# A nanobody against immunity protein 51

The target is immunity protein 51 of a polymorphic toxin system, from Pseudomonadota.

Target sequence: MSDDRTDRSSYAPFILMDRNGHRSLLLAEPGMEAKQHLFAEREDQGWSGNGYDWGSLAQVVVAERLPQLQGRLRFDPEAGMLSVTGERADLEALGAAMRAVYRDDDALRDLLSRAELD

Starting nanobody, numbered sequentially rather than by an antibody scheme: ELQLVESGGGLVQAGGSLTVSCAASGRTAGILFMGWSRQAPGKERELVAGISRIGNIFYADTVKGRFTISRDNAKNTLYLQMNSLKPEDTAMYYCAADAGRKRSKDVTYWGQGTQVTVSG

Modelled complex:
Amino acid sequence: MSDDRTDRSSYAPFILMDRNGHRSLLLAEPGMEAKQHLFAEREDQGWSGNGYDWGSLAQVVVAERLPQLQGRLRFDPEAGMLSVTGERADLEALGAAMRAVYRDDDALRDLLSRAELD
Amino acid sequence: ELQLVESGGGLVQAGGSLTVSCAASGRTAGILFMGWSRQAPGKERELVAGISRIGNIFYADTVKGRFTISRDNAKNTLYLQMNSLKPEDTAMYYCAADAGRKRSKDVTYWGQGTQVTVSG
């Protein structure tokens, strides 16, 4: 239990969990709820602001800003949480990009306008 | 469903050129990024070039200046022009597409690959 490198602050509200060889970038319900109003602007298109939606948004961020990460991440979204696993350096890059987008409502709206729900 | 079919691989002498193609079909509207990755025996798969839906282009340092990626949106086809080929470029070249699917844990779709062999 001595190998715990979890970072709760550098990428807030995203948590970089790194404990006993398990590495993930997490966004929990409070962080998602704080931005729910932006997703609600597109509710008629199927957006609700849950972990699946944040997963879709993260995929756009990777495709547009972090292409070197293609094929290196595993997305594990749920309605109540986004979870992404990968190597620590890759998750640090994702965490920084996602925090930058999270803190900029115009950037979030712009990315949502280009995200495809399939 | 999204399908990717590579073509154009082959044997070429060092210093030569080759173009590989990747035709995408099926559910192509969700594609966010298409790229070429290569894997040589005993090595990890490496993204060498890619282009995003909005036109951002990526090249690995090992191929900059020698490889050119391009896309024909009308044909849903991705091209990689490889010039000044070296024996170390020998690898299986895979087309890959990231497609945004809400509930899928595996967001990258891969073709079966096309072999590029550089002799000499």

All structures and effects on binding are computed predictions, presumably reasonable but not measured.

## The CDR3 loop

The first mutant is G100->L/K102->R, in the binder's CDR3. G100 only grazes target Q59, E116 and D118. K102 lies against target Y52, D53 and L117, forming a salt bridge with D53 and a hydrogen bond to the backbone of target G46. Calculations indicate that the pair favors complex formation, and it becomes the working design. L100 now rests on target S56, Q59, A115 and E116, while R102 keeps the salt bridge and the contacts with target Y52 and L117. Leucine probably covers surface that glycine leaves bare, although either edit could supply the gain.

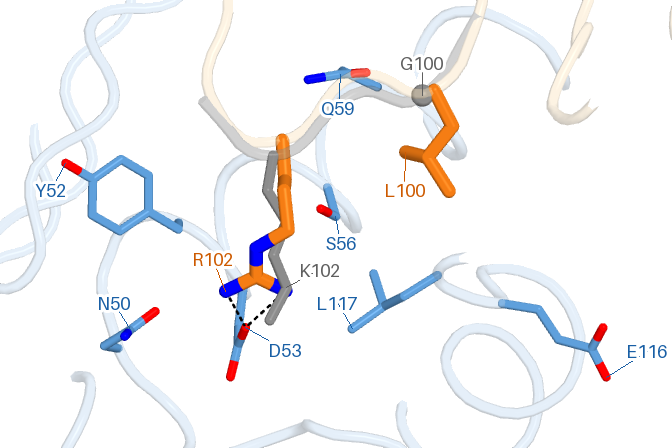
G100->L/K102->R near target Y52, D53, S56, Q59, E116 and L117, with old side chains gray, new ones orange and target residues blue. These views use one predicted model apiece and draw its polar contacts as dashes; the text counts only contacts that most of the models share.

In D98->N/K105->G, the original D98 touches target Q70, while K105 pairs its backbone with target F75 and forms a salt bridge with target D76. The predicted direction of binding is steeply downward. No reliable bound arrangement emerges. Glycine cannot keep the salt bridge and may loosen the loop, but its effect cannot be separated from that of N98.

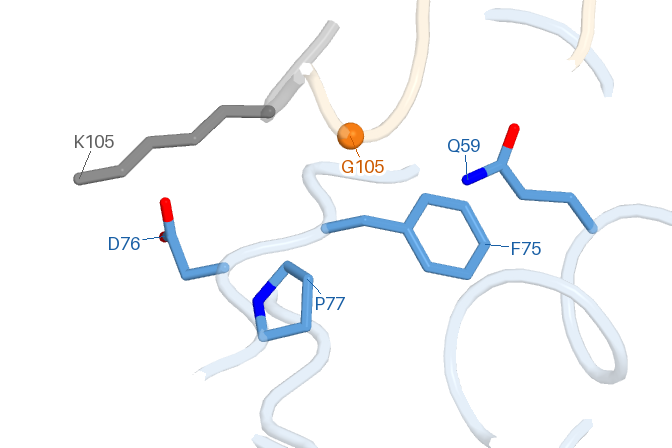
K105->G beside target F75, D76 and P77.

R102->I/S104->R replaces the arginine that meets target Y52, D53 and L117, along with a serine that skims target F75. This mutant is predicted to be a much weaker binder than the working design. Its placement on the target is uncertain. Isoleucine offers no charge to target D53, and an arginine two positions along apparently fails to compensate.

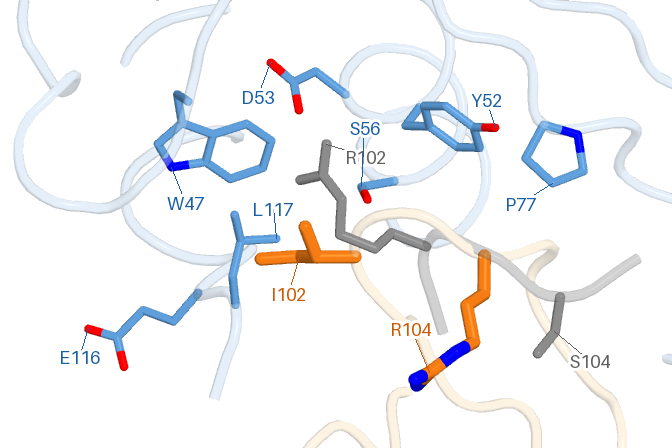
R102->I/S104->R overlaid on the earlier pose, near target Y52, D53, P77 and L117.

## CDR1 and CDR3 along the target helix

L32->S/R103->P alters both loops. Binder L32 sits on the helical target residues Q59, V60 and A63, and R103 leans on target Y52 and hydrogen-bonds to it. Modeling suggests that the binder loses much of its affinity. There is no dependable complex to inspect, but serine would cover less of the helix, and proline would remove the hydrogen-bonding side chain while constraining CDR3.

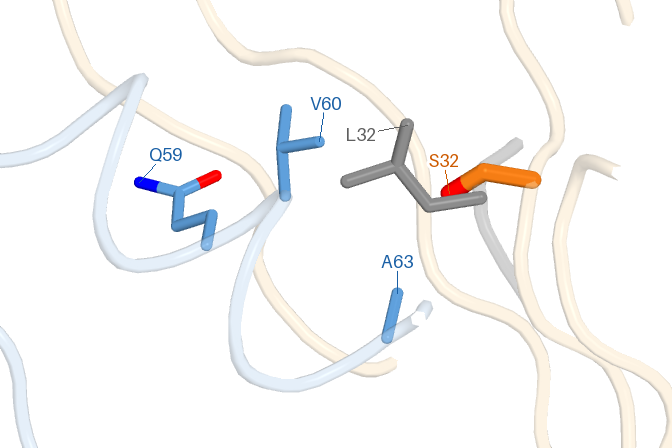
L32->S overlaid on the earlier pose, with target Q59, V60 and A63.

A96->S/R102->Y changes an alanine at the fringe of target Q70 and the arginine paired with target D53. With these edits, predicted affinity falls sharply. The model finds no convincing fit. Tyrosine, like isoleucine, cannot form the salt bridge, which suggests that position 102 needs charge as well as bulk.

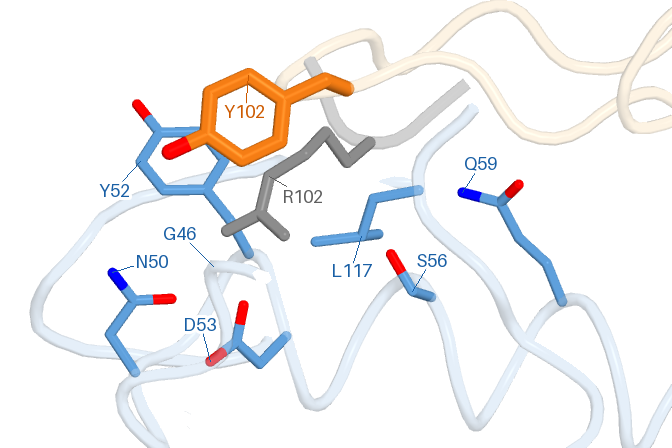
R102->Y overlaid on the earlier pose, near target Y52, D53 and L117.

L32->S/D98->S puts serines in place of the leucine on target Q59, V60 and A63 and the aspartate beside target Q70. Calculations indicate that this strongly disfavors complex formation. The new contacts cannot be assigned. Both mutants containing S32 fare badly, consistent with a need for nonpolar packing there, though each carries a second edit.

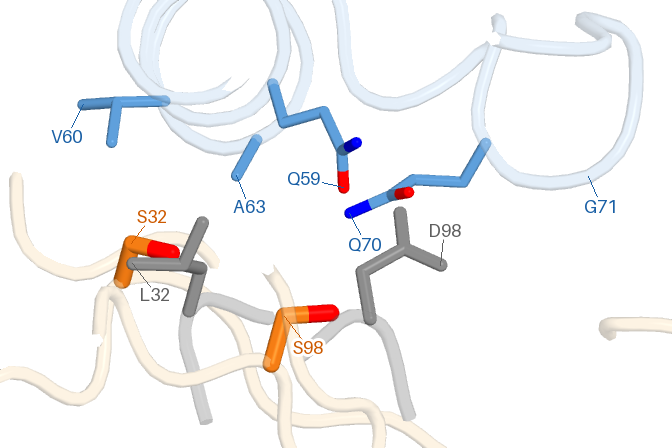
L32->S/D98->S with target Q59, V60, A63 and Q70.

In F33->Q/A99->Q, the starting phenylalanine spans target A63, P67 and Q70, and the alanine just reaches target Q59. Predicted binding moves far downward, and no orientation is well supported. An aromatic ring plausibly suits the nonpolar alanine and proline better than a flexible amide does. The larger residue at 99 might also crowd CDR3.

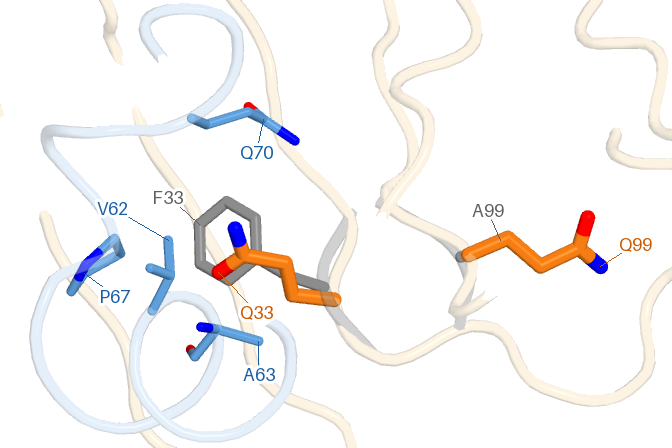
F33->Q/A99->Q overlaid on the earlier pose, with target A63, P67 and Q70.

K105->V/D106->E exchanges the lysine that engages target F75 and D76 and lengthens an aspartate in slight contact with target R74. The mutant is expected to bind far more weakly than the working design. Its bound geometry is unresolved. Valine and glycine differ greatly in flexibility, yet neither can pair with target D76, so lost charge is a plausible common cause.

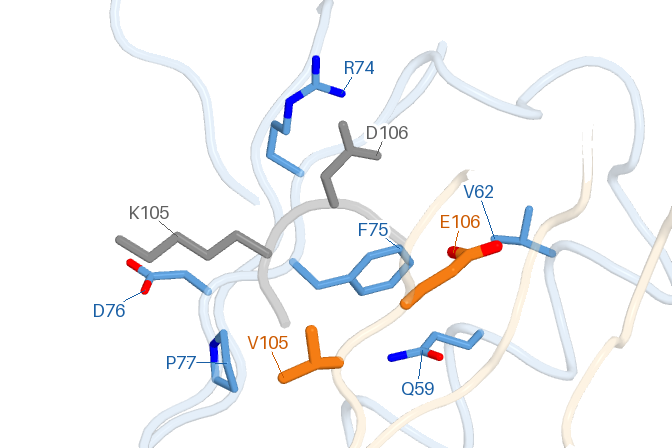
K105->V/D106->E overlaid on the earlier pose, with target R74, F75 and D76.

A29->L/D98->N combines a CDR1 alanine that has no lasting target contact with the aspartate next to target Q70. Modeling suggests a large loss of affinity. L29 reaches target D118, and N98 hydrogen-bonds to target Q70. Elsewhere, however, the backbone bonds from R101 to target Q59 and from K105 to target F75 disappear, and R102 leaves target Y52. The local gains seem to come at the expense of how CDR3 is seated.

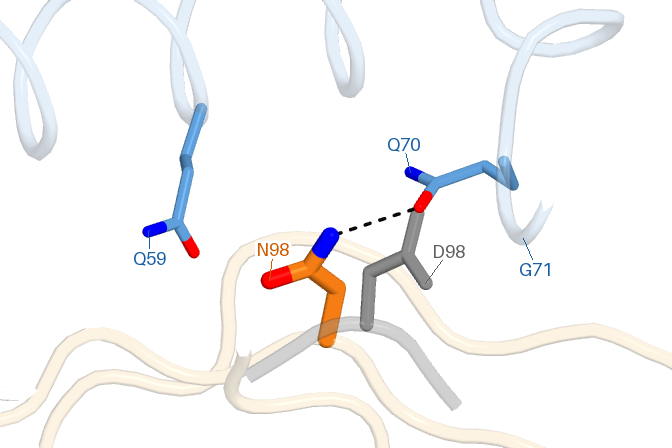
D98->N near target Q59, Q70 and G71.

## The flanks and tip of CDR3

D98->I/V107->I acts on both flanks of the loop, where D98 meets target Q70 and V107 rests on target Q59 and F75. So modified, the binder's computed affinity drops steeply. No trustworthy structure shows why. Valine to isoleucine adds only one carbon, so the loss of aspartate is the likelier cause, though a tight site could reject even that addition.

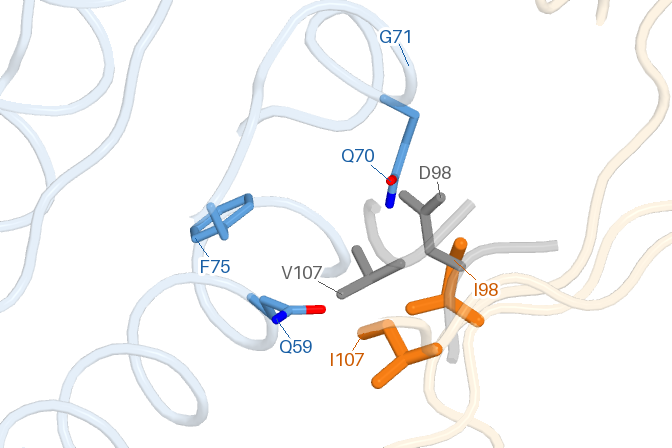
D98->I/V107->I with target Q59, Q70 and F75.

L100->S/T108->Y shrinks the leucine lying on target S56, Q59, A115 and E116. It also enlarges a threonine that touches target Q70 and G71 and hydrogen-bonds to the latter's backbone. Calculations indicate that complex formation is heavily disfavored. The binder adopts a different pose, with S100 scarcely reaching target Y52 and Y108 against target A79 and G80, bonded to the G80 backbone. Lost leucine packing, added tyrosine bulk or both may drive the shift.

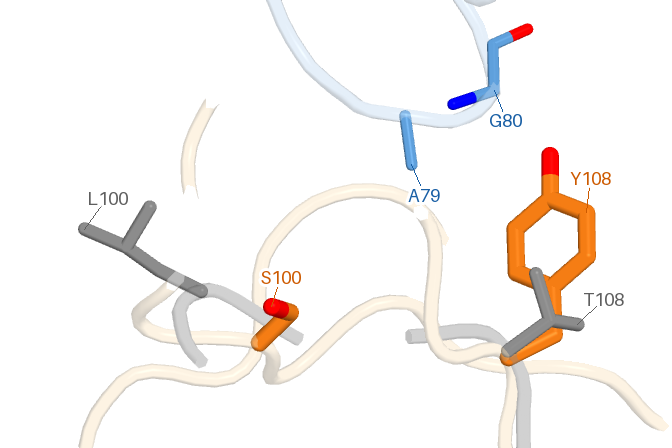
L100->S/T108->Y near target A79 and G80, with the old binder overlaid on the mutant's pose.

R102->W/S104->H introduces rings in place of the arginine at target Y52, D53 and L117 and the serine near target F75. The direction of predicted binding is sharply downward, with no credible docking. Isoleucine, tyrosine and tryptophan all lack the positive charge that lysine and arginine share. That fits a preference for a flexible cation at 102, although none is tested alone.

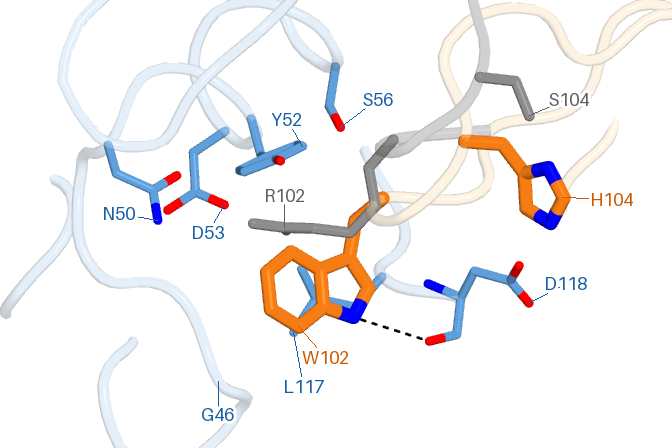
R102->W/S104->H near target Y52, D53, L117 and D118.

R103->V/T108->Y replaces the arginine hydrogen-bonded to target Y52 and the threonine bonded to the backbone of target G71. This mutant is modeled as a much weaker binder than the working design. V103 still touches target Y52, and Y108 target Q70 and G71, but neither keeps its hydrogen bond. Target Q59 bonds to binder D98 and the A99 backbone instead of R101, while N56 loses its bond to target E64 and R102 leaves target Y52. Packing alone seems a poor substitute for the original polar contacts.

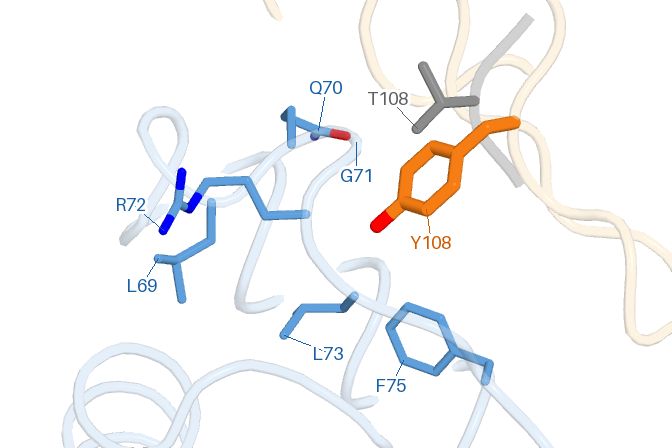
T108->Y beside target Q70, G71 and F75.

## CDR2 and its neighboring loops

I54->V/D98->N trims a CDR2 isoleucine lying on target E64 and neutralizes the aspartate by target Q70. Modeling suggests that much of the affinity is lost. V54 keeps its contact, and N98 again hydrogen-bonds to target Q70. R101 loses its bond to target Q59, R102 parts from target Y52 and D53, and binder R53 approaches the like charge of target R114. Since CDR3 is similarly disturbed in A29->L/D98->N, the shared edit is the main suspect.

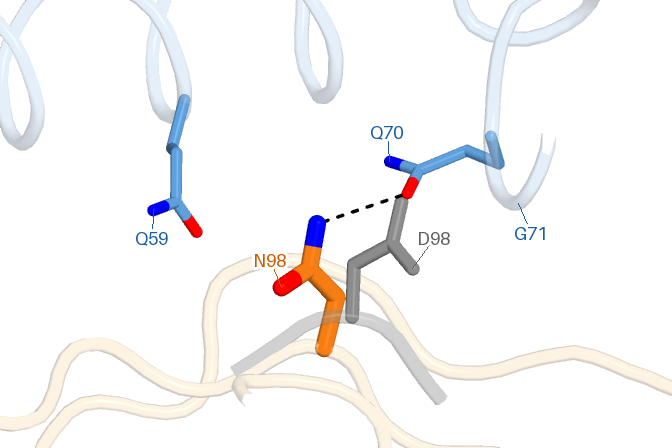
D98->N with target Q59, Q70 and G71.

D98->N/R101->S joins the same change beside target Q70 to the replacement of an arginine whose backbone bonds to target Q59. With these edits, expected affinity falls a long way. The binder cannot be placed with confidence. Serine could in principle keep a backbone bond, so the contacts do not readily explain the loss.

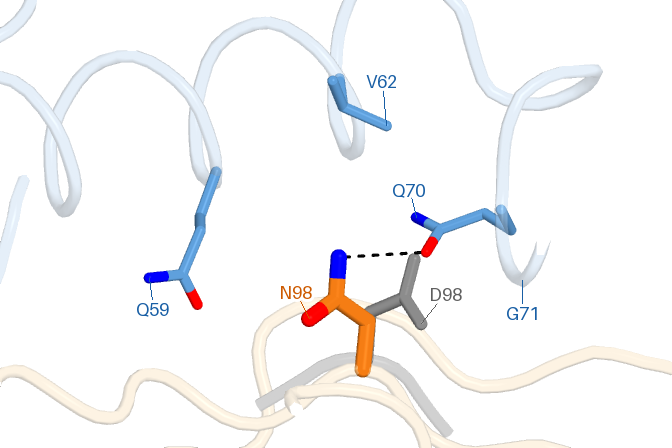
D98->N among target Q59, V62, Q70 and G71.

A29->S/N56->T changes the CDR1 alanine, which has no stable partner, and a CDR2 asparagine that hydrogen-bonds to the backbone of target E64. Calculations indicate that the edits favor complex formation, and both are carried into the working design. S29 touches and hydrogen-bonds to target D118. T56 keeps the backbone bond and adds packing against target E64 and P67, plausibly because threonine has a methyl group beside its hydroxyl.

The surrounding interface adjusts too. The binder's G30 backbone bonds to target E116, L47 meets target Q70, and S52 meets target A63. Packing fades between F33 and target P67, D98 and target Q70, and L100 and target Q59. The benefit cannot be assigned to either edit alone.

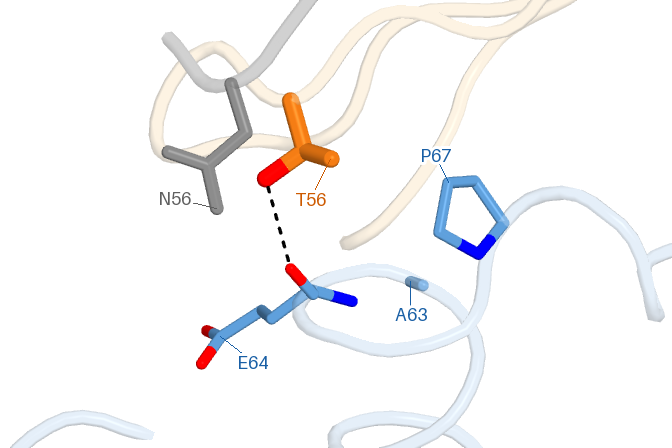
N56->T beside target A63, E64 and P67.

T56->Y/F58->L replaces that threonine on target E64 and P67 and a phenylalanine covering target P67 and Q68. The mutant is predicted to be a far weaker binder than the working design. Both new side chains retain only target P67. In CDR1, S29 loses its packing against target D118, G30 its bond to target E116, and F33 its contact with target A63. Tyrosine is probably too long to make threonine's backbone bond, and leucine covers less surface than the ring.

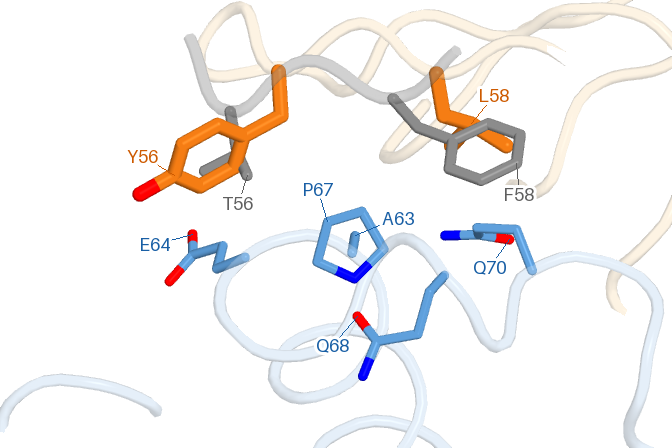
T56->Y/F58->L with target E64, P67 and Q68.

L32->P/S104->N changes the leucine now resting on target Q59 and A63 and a serine that brushes target Y52 and P77. Modeling suggests a severe loss of affinity, with no well-defined complex. Proline, like serine, lacks leucine's reach and may also distort CDR1, though N104 could contribute.

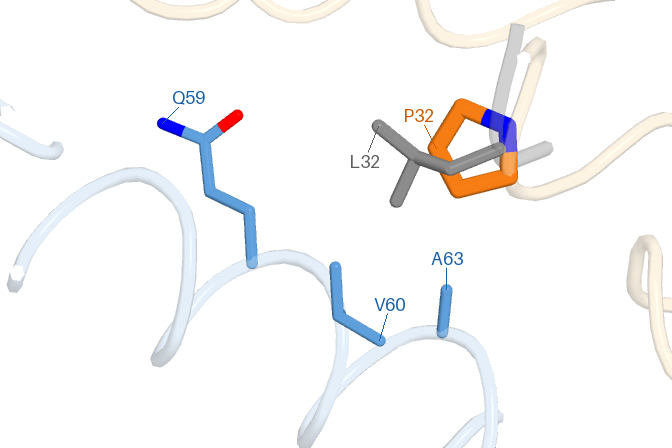
L32->P near target Q59, V60 and A63.

In D98->N/L100->F, the aspartate by now only grazes target Q70, while the leucine lies on target S56 and L117 and pairs its backbone with target D118. With this modification, predicted affinity falls greatly. No clear binding mode remains. Phenylalanine may be too bulky for leucine's site, and the repeated losses with N98 suggest that aspartate helps shape the loop.

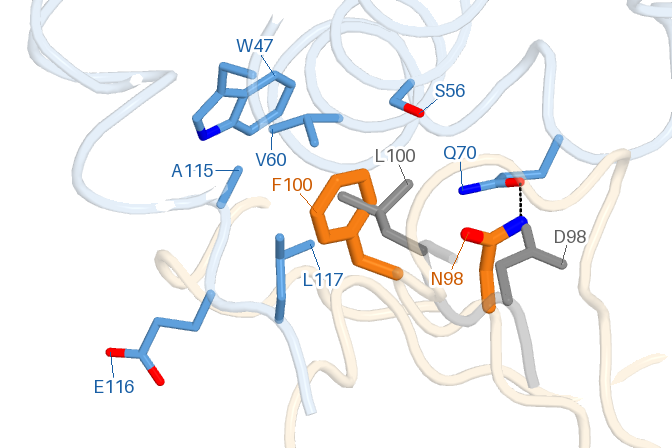
D98->N/L100->F with target S56, V60, Q70 and L117.

## The interface as a whole

The best design carries A29->S/N56->T/G100->L/K102->R. It is predicted to bind far better than the starting nanobody, with moderate confidence in the modeled interface.

Final sequence: ELQLVESGGGLVQAGGSLTVSCAASGRTSGILFMGWSRQAPGKERELVAGISRIGTIFYADTVKGRFTISRDNAKNTLYLQMNSLKPEDTAMYYCAADALRRRSKDVTYWGQGTQVTVSG

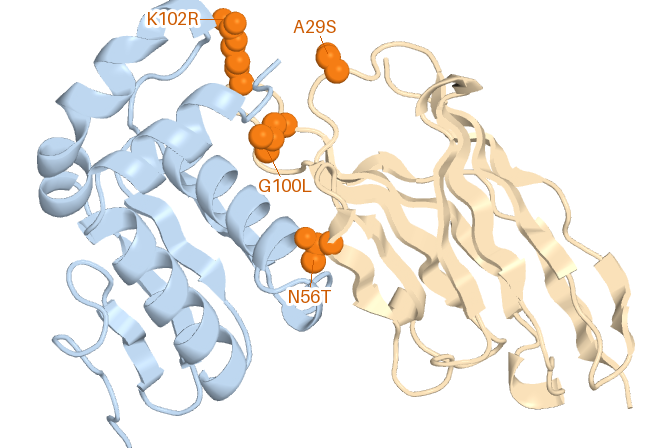
The final complex, with the target pale blue, the binder pale orange and side chains that differ from the start as orange spheres.

The predictions favor nonpolar cover for the target's largely helical stretch from S56 to Q70. Binder L32 lies on target Q59 and A63, F33 on target A63 and Q70, F58 on target P67 and Q68, and L100 between target S56 and L117. Small hydroxyl side chains suit the neighboring sites, with T56 bonding to the backbone of target E64 and S29 to target D118.

They also favor long, positive side chains facing the target's acidic groups. Binder R27 and R101 form salt bridges with target D118, and K105 with target D76, while R103 rests on target Y52. R102 pairs with target D53 earlier on, but in the final model it lies against target G46, L117 and D118 and makes a backbone bond to the last, so its reach may matter alongside its charge.

Because the edits come in pairs, the warnings for single positions are inferences. The predictions argue against uncharged replacements at binder positions 102, 103 and 105, serine or proline at 32, loss of the rings at 33 and 58, and tyrosine at 56 or 108. They also favor keeping D98, since every mutant that replaces it fares much worse despite its slight contact with the target.